# Interface chemistry of a minibinder against a MoaD/ThiS family protein

The target belongs to the MoaD/ThiS family, a group of small sulfur-carrier proteins with a ubiquitin-like fold.

Target sequence: MRVKVSMVGLLEGVLPAGKDVIEAESMTVGGVLDTLVMRYGSIAADKLRDGTDLREGLSLLVNGRNVLSLPDKFQTKLEDGDEIVITVRVSGG

The site spans several of its strands and their adjoining loops, and is approached by a helical minibinder of 91 residues.

Starting binder sequence: ESLLERIKKLLNEMVEEEEFEDLQIQAYAYSLVKIRELEEQEEGEEDEETLDSLARRLRRFRRFVERNIKNRRVKRLIREAVEIVEEIRAQ

Structure prediction before any mutation:
Amino acid sequence: MRVKVSMVGLLEGVLPAGKDVIEAESMTVGGVLDTLVMRYGSIAADKLRDGTDLREGLSLLVNGRNVLSLPDKFQTKLEDGDEIVITVRVSGG
Amino acid sequence: ESLLERIKKLLNEMVEEEEFEDLQIQAYAYSLVKIRELEEQEEGEEDEETLDSLARRLRRFRRFVERNIKNRRVKRLIREAVEIVEEIRAQ
């Protein structure tokens, strides 16, 4: 299974090319975040997470839907070809 | 500076200027995704469906801003973004 991840807008350079592809046999939205933190280190953890939660001020979209409006939220199971988009809702400046 | 880069800058300025709700953040984020898709294509060979999708997203965003946002700068930014995407489609 392949899941596309994009970080767009005013996020500070968490992903080198602003996007990534994650391959796994099965994966949840939370699993995608864990994978990104493992790949890109503590800077990614600090920018994406607040403890075990998505950092406040970010929006994470699963195929265009805010993850928080999904029934299973971060435990939502992803399917092959799914797209996750992460962006900042408000400027940190 | 390419026309697509100008649209990105206008959109970024909008979200720096106004705190939008979830639906508008979705529109912003997916517009940027579409722009990135177009940037990965060769100039003059941009996918018509992707351009149309971007244009529809920006026009919907403009309707929302015109009706619900009082900030004149935000209105100017989205109007310019729409004008630019329509210019690209006309090429």

Binder helix 2 lies across target Leu61, Val85 and Thr87, with Arg89 at one end and Lys19 at the other, while helix 1 meets target Leu10. All structures and changes in binding described here are computed, not measured. Each variant is made from, and compared with, the best design so far, called the reference.

## Helix 1 and the following loop

The first variant combines E16P and E21D. Binder Glu16, in helix 1, rests against target Leu10, and binder Glu21, in the following loop, only grazes target Arg89. Predicted engagement of the target intensifies, and both edits enter the reference. Pro16 just reaches target Ser91, and Asp21 stays peripheral. Elsewhere, binder Lys8 gains a salt bridge with target Glu12, and binder Asn12 meets target Gly9. Helix 1 may be better seated, but neither edit can be credited alone.

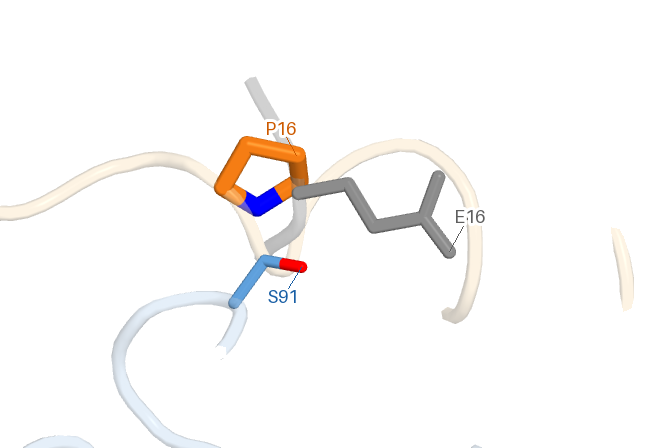
E16P near target Ser91, with the old binder laid onto the new pose, the old side chain gray, the new one orange and the target blue. Each close-up shows one of several predicted models, with close polar atoms joined by dashes; the description keeps to bonds found in a majority of the models.

## Helix 2 across the target's strands

Q26S shortens binder Gln26, which lies against target Gly64 and hydrogen-bonds to its backbone. Predicted affinity declines steeply from the reference. The variant cannot be placed reliably on the target; serine is probably too short to reach the same backbone.

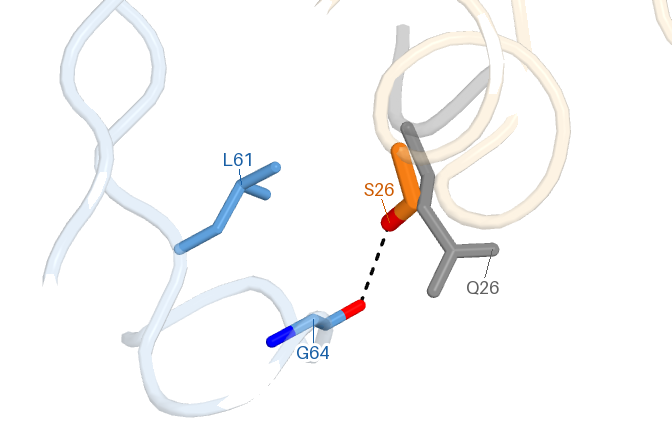
Q26S beside target Leu61 and Gly64.

I25E puts a carboxylate in place of binder Ile25, which leans on target Arg89. The prediction is that it greatly reduces binding, and no dependable bound arrangement emerges. Although glutamate could in principle pair with arginine, this position seems to need nonpolar contact, plausibly with the arginine's aliphatic stem.

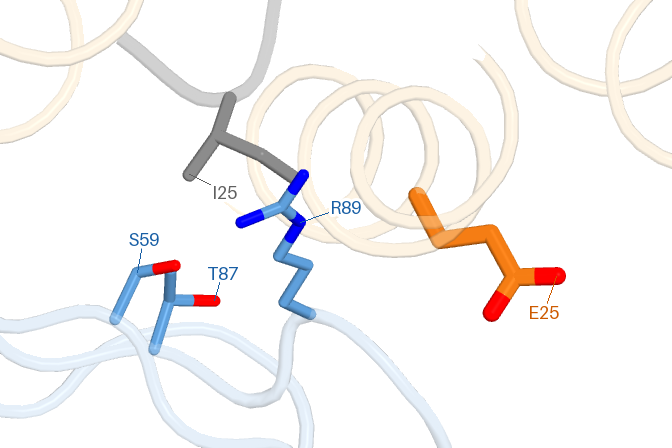
I25E laid onto the earlier design's pose, with target Ser59, Thr87 and Arg89.

Q26R offers a longer, charged side chain in place of the binder amide that bonds to target Gly64. In the model it appears to impair binding severely, leaving the binder's position uncertain. Arginine donates hydrogen bonds readily, so glutamine's size and neutrality probably matter as well.

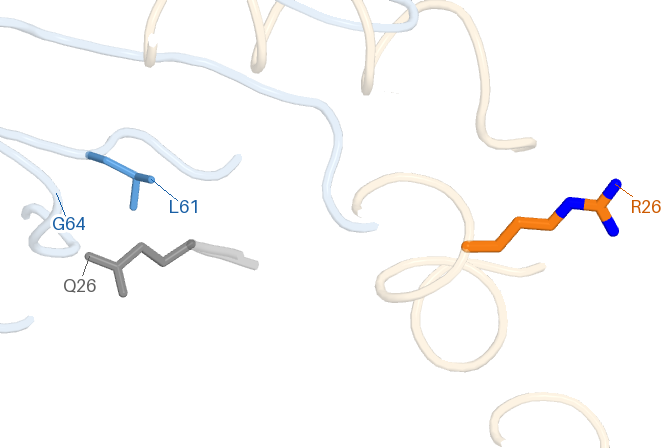
Q26R laid onto the earlier design's pose, with target Leu61 and Gly64.

L32N replaces binder Leu32, which covers target Val8 and Gly9. The binder with L32N is predicted to underperform the reference by a wide margin. Its contacts cannot be assigned with confidence, but a polar amide is likely a poor partner for valine.

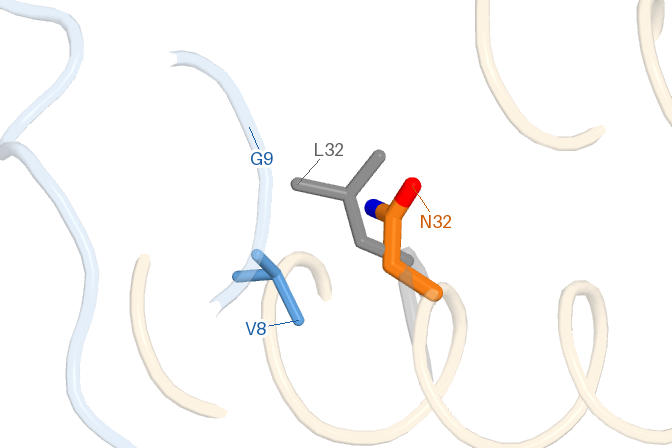
L32N beside target Val8 and Gly9.

K8Y and L32Q together replace the helix 1 lysine that pairs with target Glu12 and the same binder leucine over target Val8 and Gly9. Incorporating them is expected to reduce affinity sharply, and no trustworthy complex results. The edits cannot be separated, although an amide at position 32 is again a plausible cause.

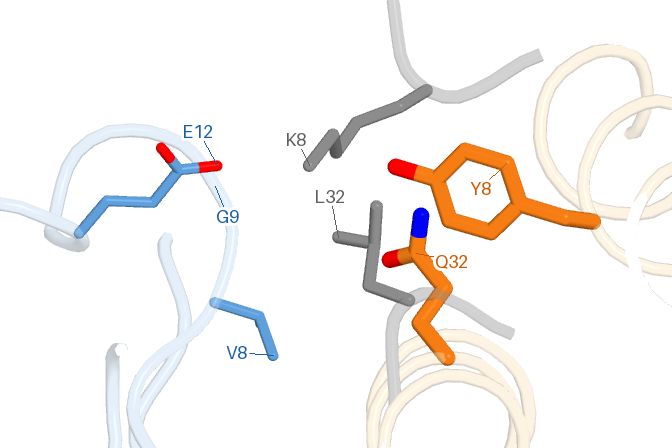
K8Y and L32Q with target Val8, Gly9 and Glu12.

I25K brings a positive charge to the place where binder Ile25 meets target Arg89. Predicted engagement wanes drastically, with no well-defined docking. Since both charges fare badly, the likelier explanation is the loss of a hydrophobic side chain and the cost of burying a charge. The reference still carries only E16P and E21D.

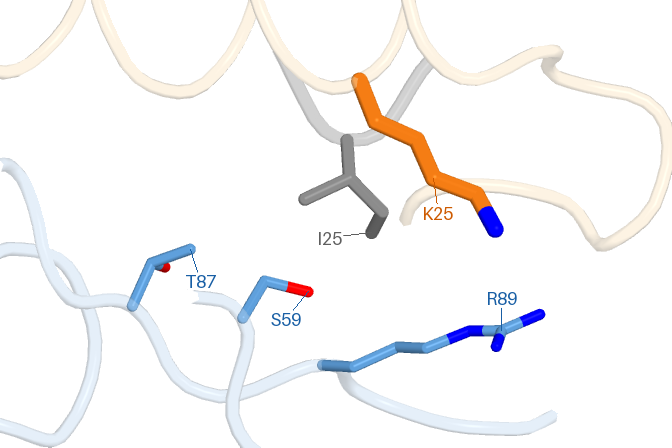
I25K with target Ser59, Thr87 and Arg89.

## The contact helices and helix 3

F64L changes binder Phe64, a helix 3 residue with no persistent target contact. Computed affinity improves over the reference, and the edit is carried forward. Leu64 also stays clear of the target, yet binder Glu19 gains a salt bridge with target Arg89 and contact with target Val90. Repacking within the binder may shift this loop, but the contacts do not establish how.

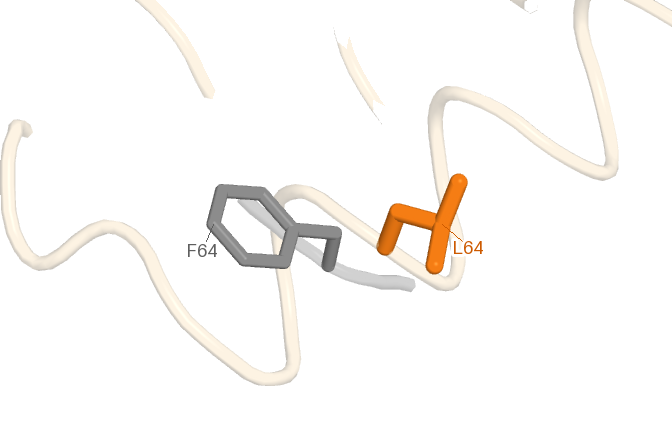
F64L, with no target residue close enough to be drawn.

K8N and V33I alter binder Lys8, which pairs with target Glu12, and binder Val33 in helix 2, which touches target Val85. The prediction is a large reduction in binding, without a reliable bound structure. Isoleucine's extra carbon may crowd a close fit, or the lost charge may matter; this variant cannot distinguish the two.

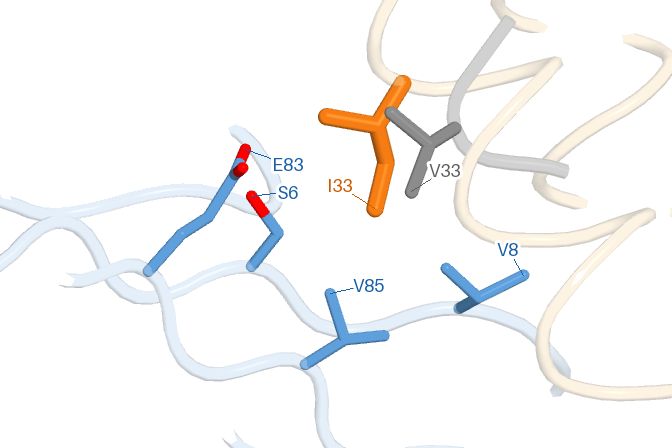
V33I with target Ser6, Val8, Glu83 and Val85.

P16M replaces binder Pro16, which only brushes target Arg89, Val90 and Ser91. It appears to improve modelled binding and joins the reference. Met16 itself makes only glancing contact with target Leu10 and Ser91. However, binder Val15 and the backbone of Phe20 now engage target Arg89, and binder Asp22 settles against target Asn66. Some helix 1 contacts disappear, including the salt bridge from binder Lys8 to target Glu12. Methionine may help indirectly, by relieving proline's constraint on the backbone.

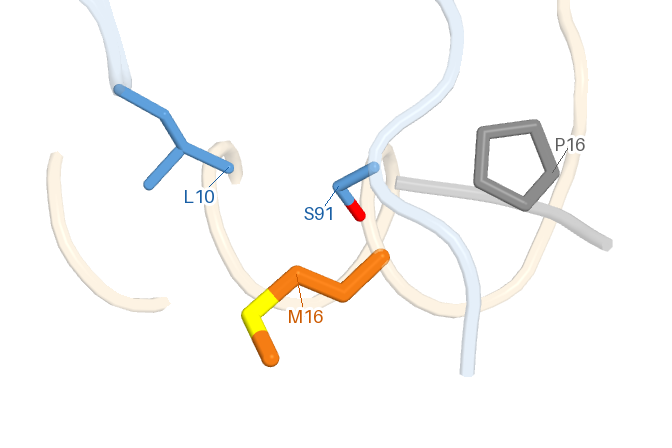
P16M near target Leu10 and Ser91, with the old binder laid onto the new pose.

## Polar and nonpolar contacts along helix 2

Q26P removes the binder amide that bonds to target Gly64. The binder with Q26P is predicted to fall far short of the reference. Pro26 scarcely reaches target Leu61 and Gly64, and binder Phe20 and Asp22 lose their bonds to target Arg89, although binder Glu19 picks up a salt bridge to it. Proline cannot supply the hydrogen bond and probably distorts the helix too.

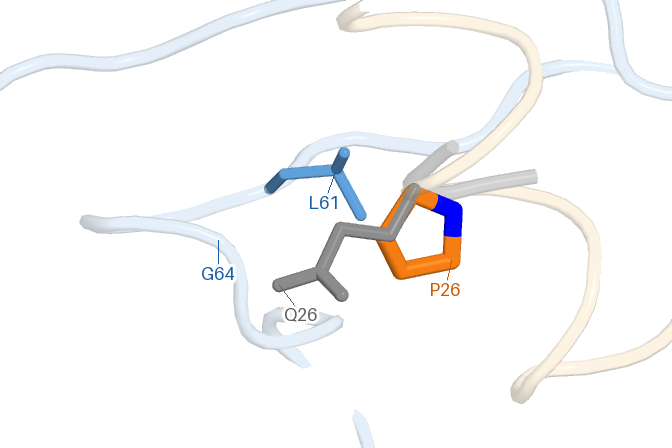
Q26P beside target Leu61 and Gly64.

R36E reverses the charge of binder Arg36, which hydrogen-bonds to the backbone of target Met7 and Gly18. Incorporating it is expected to reduce affinity. Glu36 touches target Val8 but, like binder Glu39, now sits near the negative charge of target Glu12. Repulsion and the lost hydrogen bonds probably outweigh the restored salt bridge from binder Lys8.

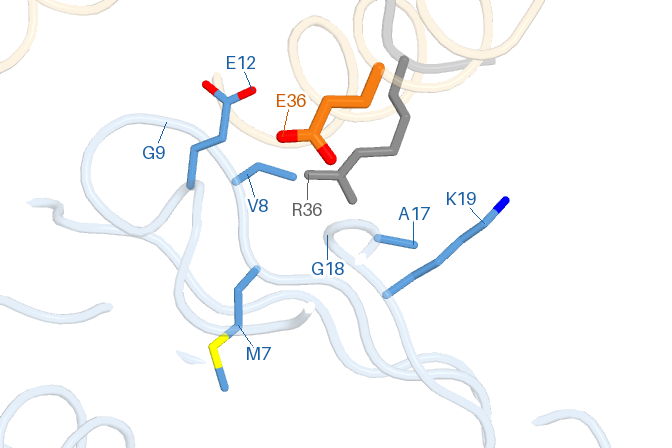
R36E with target Met7, Val8, Glu12, Gly18 and their neighbours.

The next variant pairs Q26P with K34D, changing both the binder's link to target Gly64 and Lys34, a helix 2 residue without lasting target contact. Predicted engagement wanes greatly. Pro26 again only skims the target, while binder Asn12 and Val15 come away from target Leu10. Q26P alone already causes a large decline, so little can be inferred about K34D.

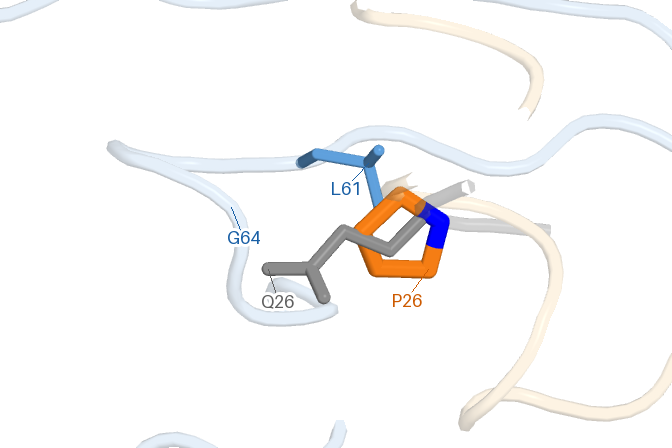
Q26P in the double variant, with target Leu61 and Gly64.

I25M and E42P replace binder Ile25, now nestled among target Ser59, Thr87 and Arg89, and binder Glu42, a loop residue with no consistent target partner. Predicted affinity declines from the reference. Met25 retains only the contact with target Arg89, which suggests that branched isoleucine fills the space better, although the proline may also contribute.

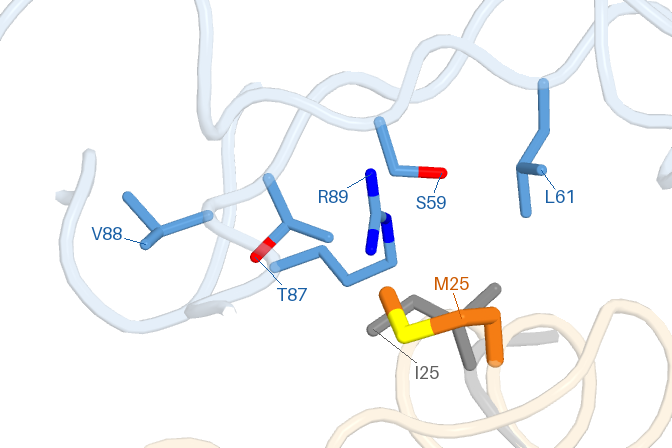
I25M with target Ser59, Leu61, Thr87, Val88 and Arg89.

## The target loops around Leu10 and Arg89

M16E restores the starting residue where binder Met16 lightly touches target Leu10 and Ser91. The prediction is much weaker binding. Glu16 actually sits more closely against both, while binder Val15 loses target Arg89. Because the proline and methionine designs each do better than a glutamate counterpart, a charge beside the target's leucine may be costly.

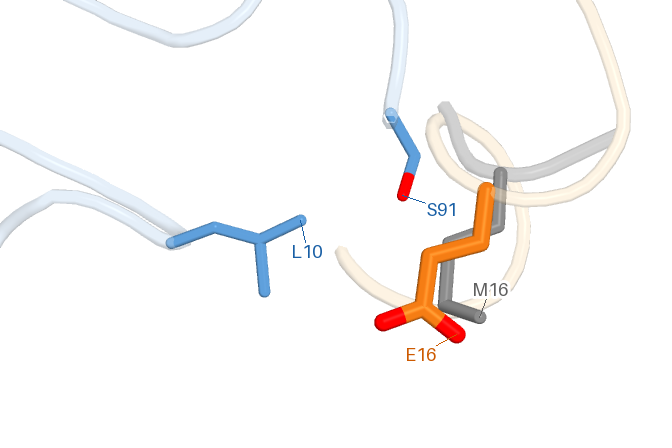
M16E beside target Leu10 and Ser91.

E19S trims binder Glu19, a loop residue resting on target Val90. It appears to have essentially no effect on predicted binding and is not adopted. Ser19 only grazes target Arg89 and Val90, suggesting that the longer side chain contributes little in this reference.

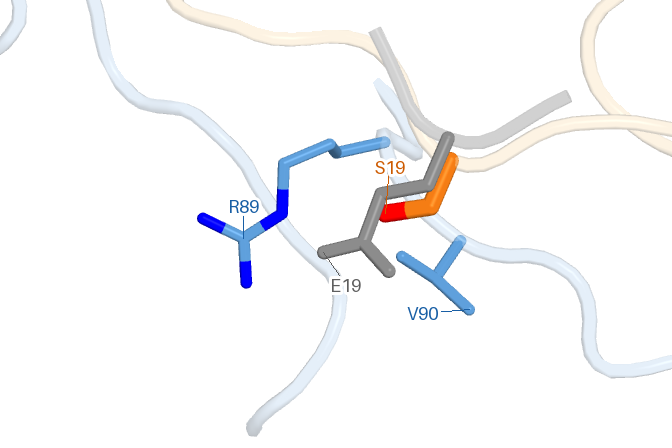
E19S beside target Arg89 and Val90.

D22K reverses the charge of binder Asp22 in helix 2, which hydrogen-bonds to target Asn66 and forms a salt bridge with target Arg89. The binder with D22K is predicted to underperform the reference severely. Lys22 bonds to target Ser69 instead, and the binder's Phe20 backbone releases target Arg89. A new salt bridge from binder Glu19 apparently cannot replace a carboxylate at position 22.

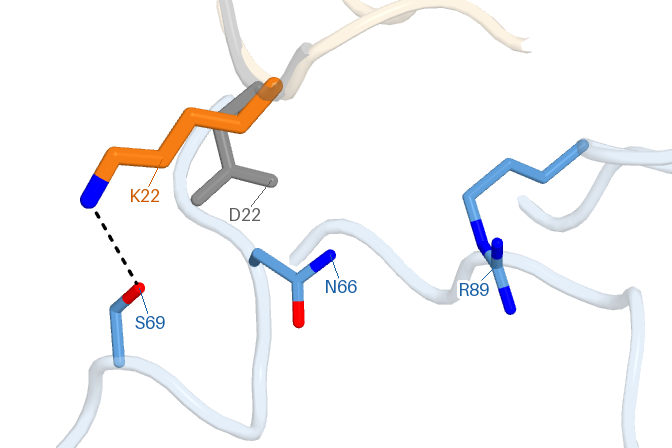
D22K with target Asn66, Ser69 and Arg89.

E18D and L32A shorten binder Glu18, a loop residue at the fringe of target Arg89, and binder Leu32, which covers target Val8. Incorporating both is expected to reduce affinity greatly. Ala32 still touches target Val8, and Asp18 brushes target Val90 and Gly92, but binder Val15 loses target Leu10 and Arg89, and binder Ile25 loses target Thr87. Reduced hydrophobic bulk would fit the other variants at position 32, though E18D may share responsibility.

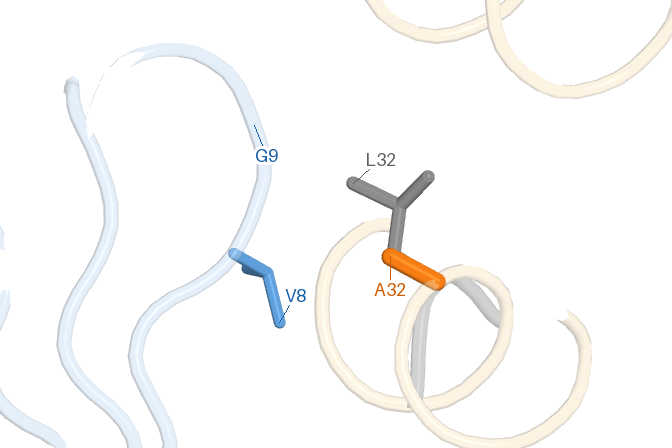
L32A beside target Val8 and Gly9.

## The interface as a whole

The best design carries E16M, E21D and F64L relative to the start, and is predicted to bind far better than it.

Final binder sequence: ESLLERIKKLLNEMVMEEEFDDLQIQAYAYSLVKIRELEEQEEGEEDEETLDSLARRLRRFRRLVERNIKNRRVKRLIREAVEIVEEIRAQ

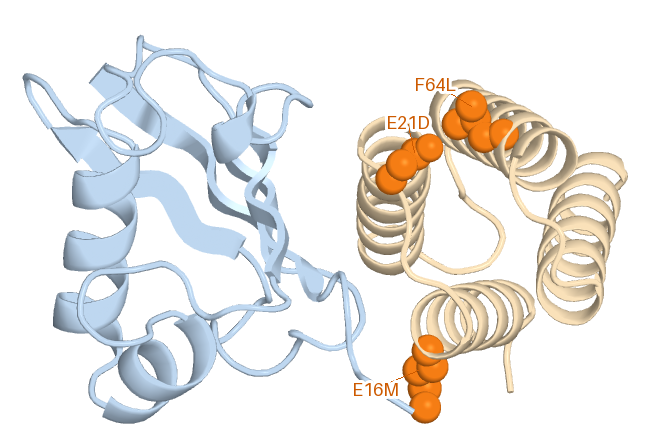
The final complex, with the target pale blue, the binder pale orange and side chains that differ from the start as orange spheres.

In the confidently modelled final complex, helix 2 carries most of the interface, while the retained edits lie at its margin or away from it. The predictions favor a binder with a carboxylate at position 22 for target Arg89 and Asn66, a branched hydrophobic residue at 25, glutamine at 26 for the backbone of target Gly64, leucine at 32 over target Val8, and arginine at 36 for the backbone of target Met7 and Gly18. Binder Val33 meets target Val85 and is most safely kept, although it is never edited alone. Binder Tyr28, Tyr30 and Glu40 also contact the target but remain untested.

At the margin, the predictions favor methionine at binder position 16 and tolerate serine at 19; away from the target they prefer leucine to phenylalanine at 64. They disfavor glutamate at 16 or 36, lysine at 22, either charge at 25, serine, arginine or proline at 26, and polar or probably small side chains at 32.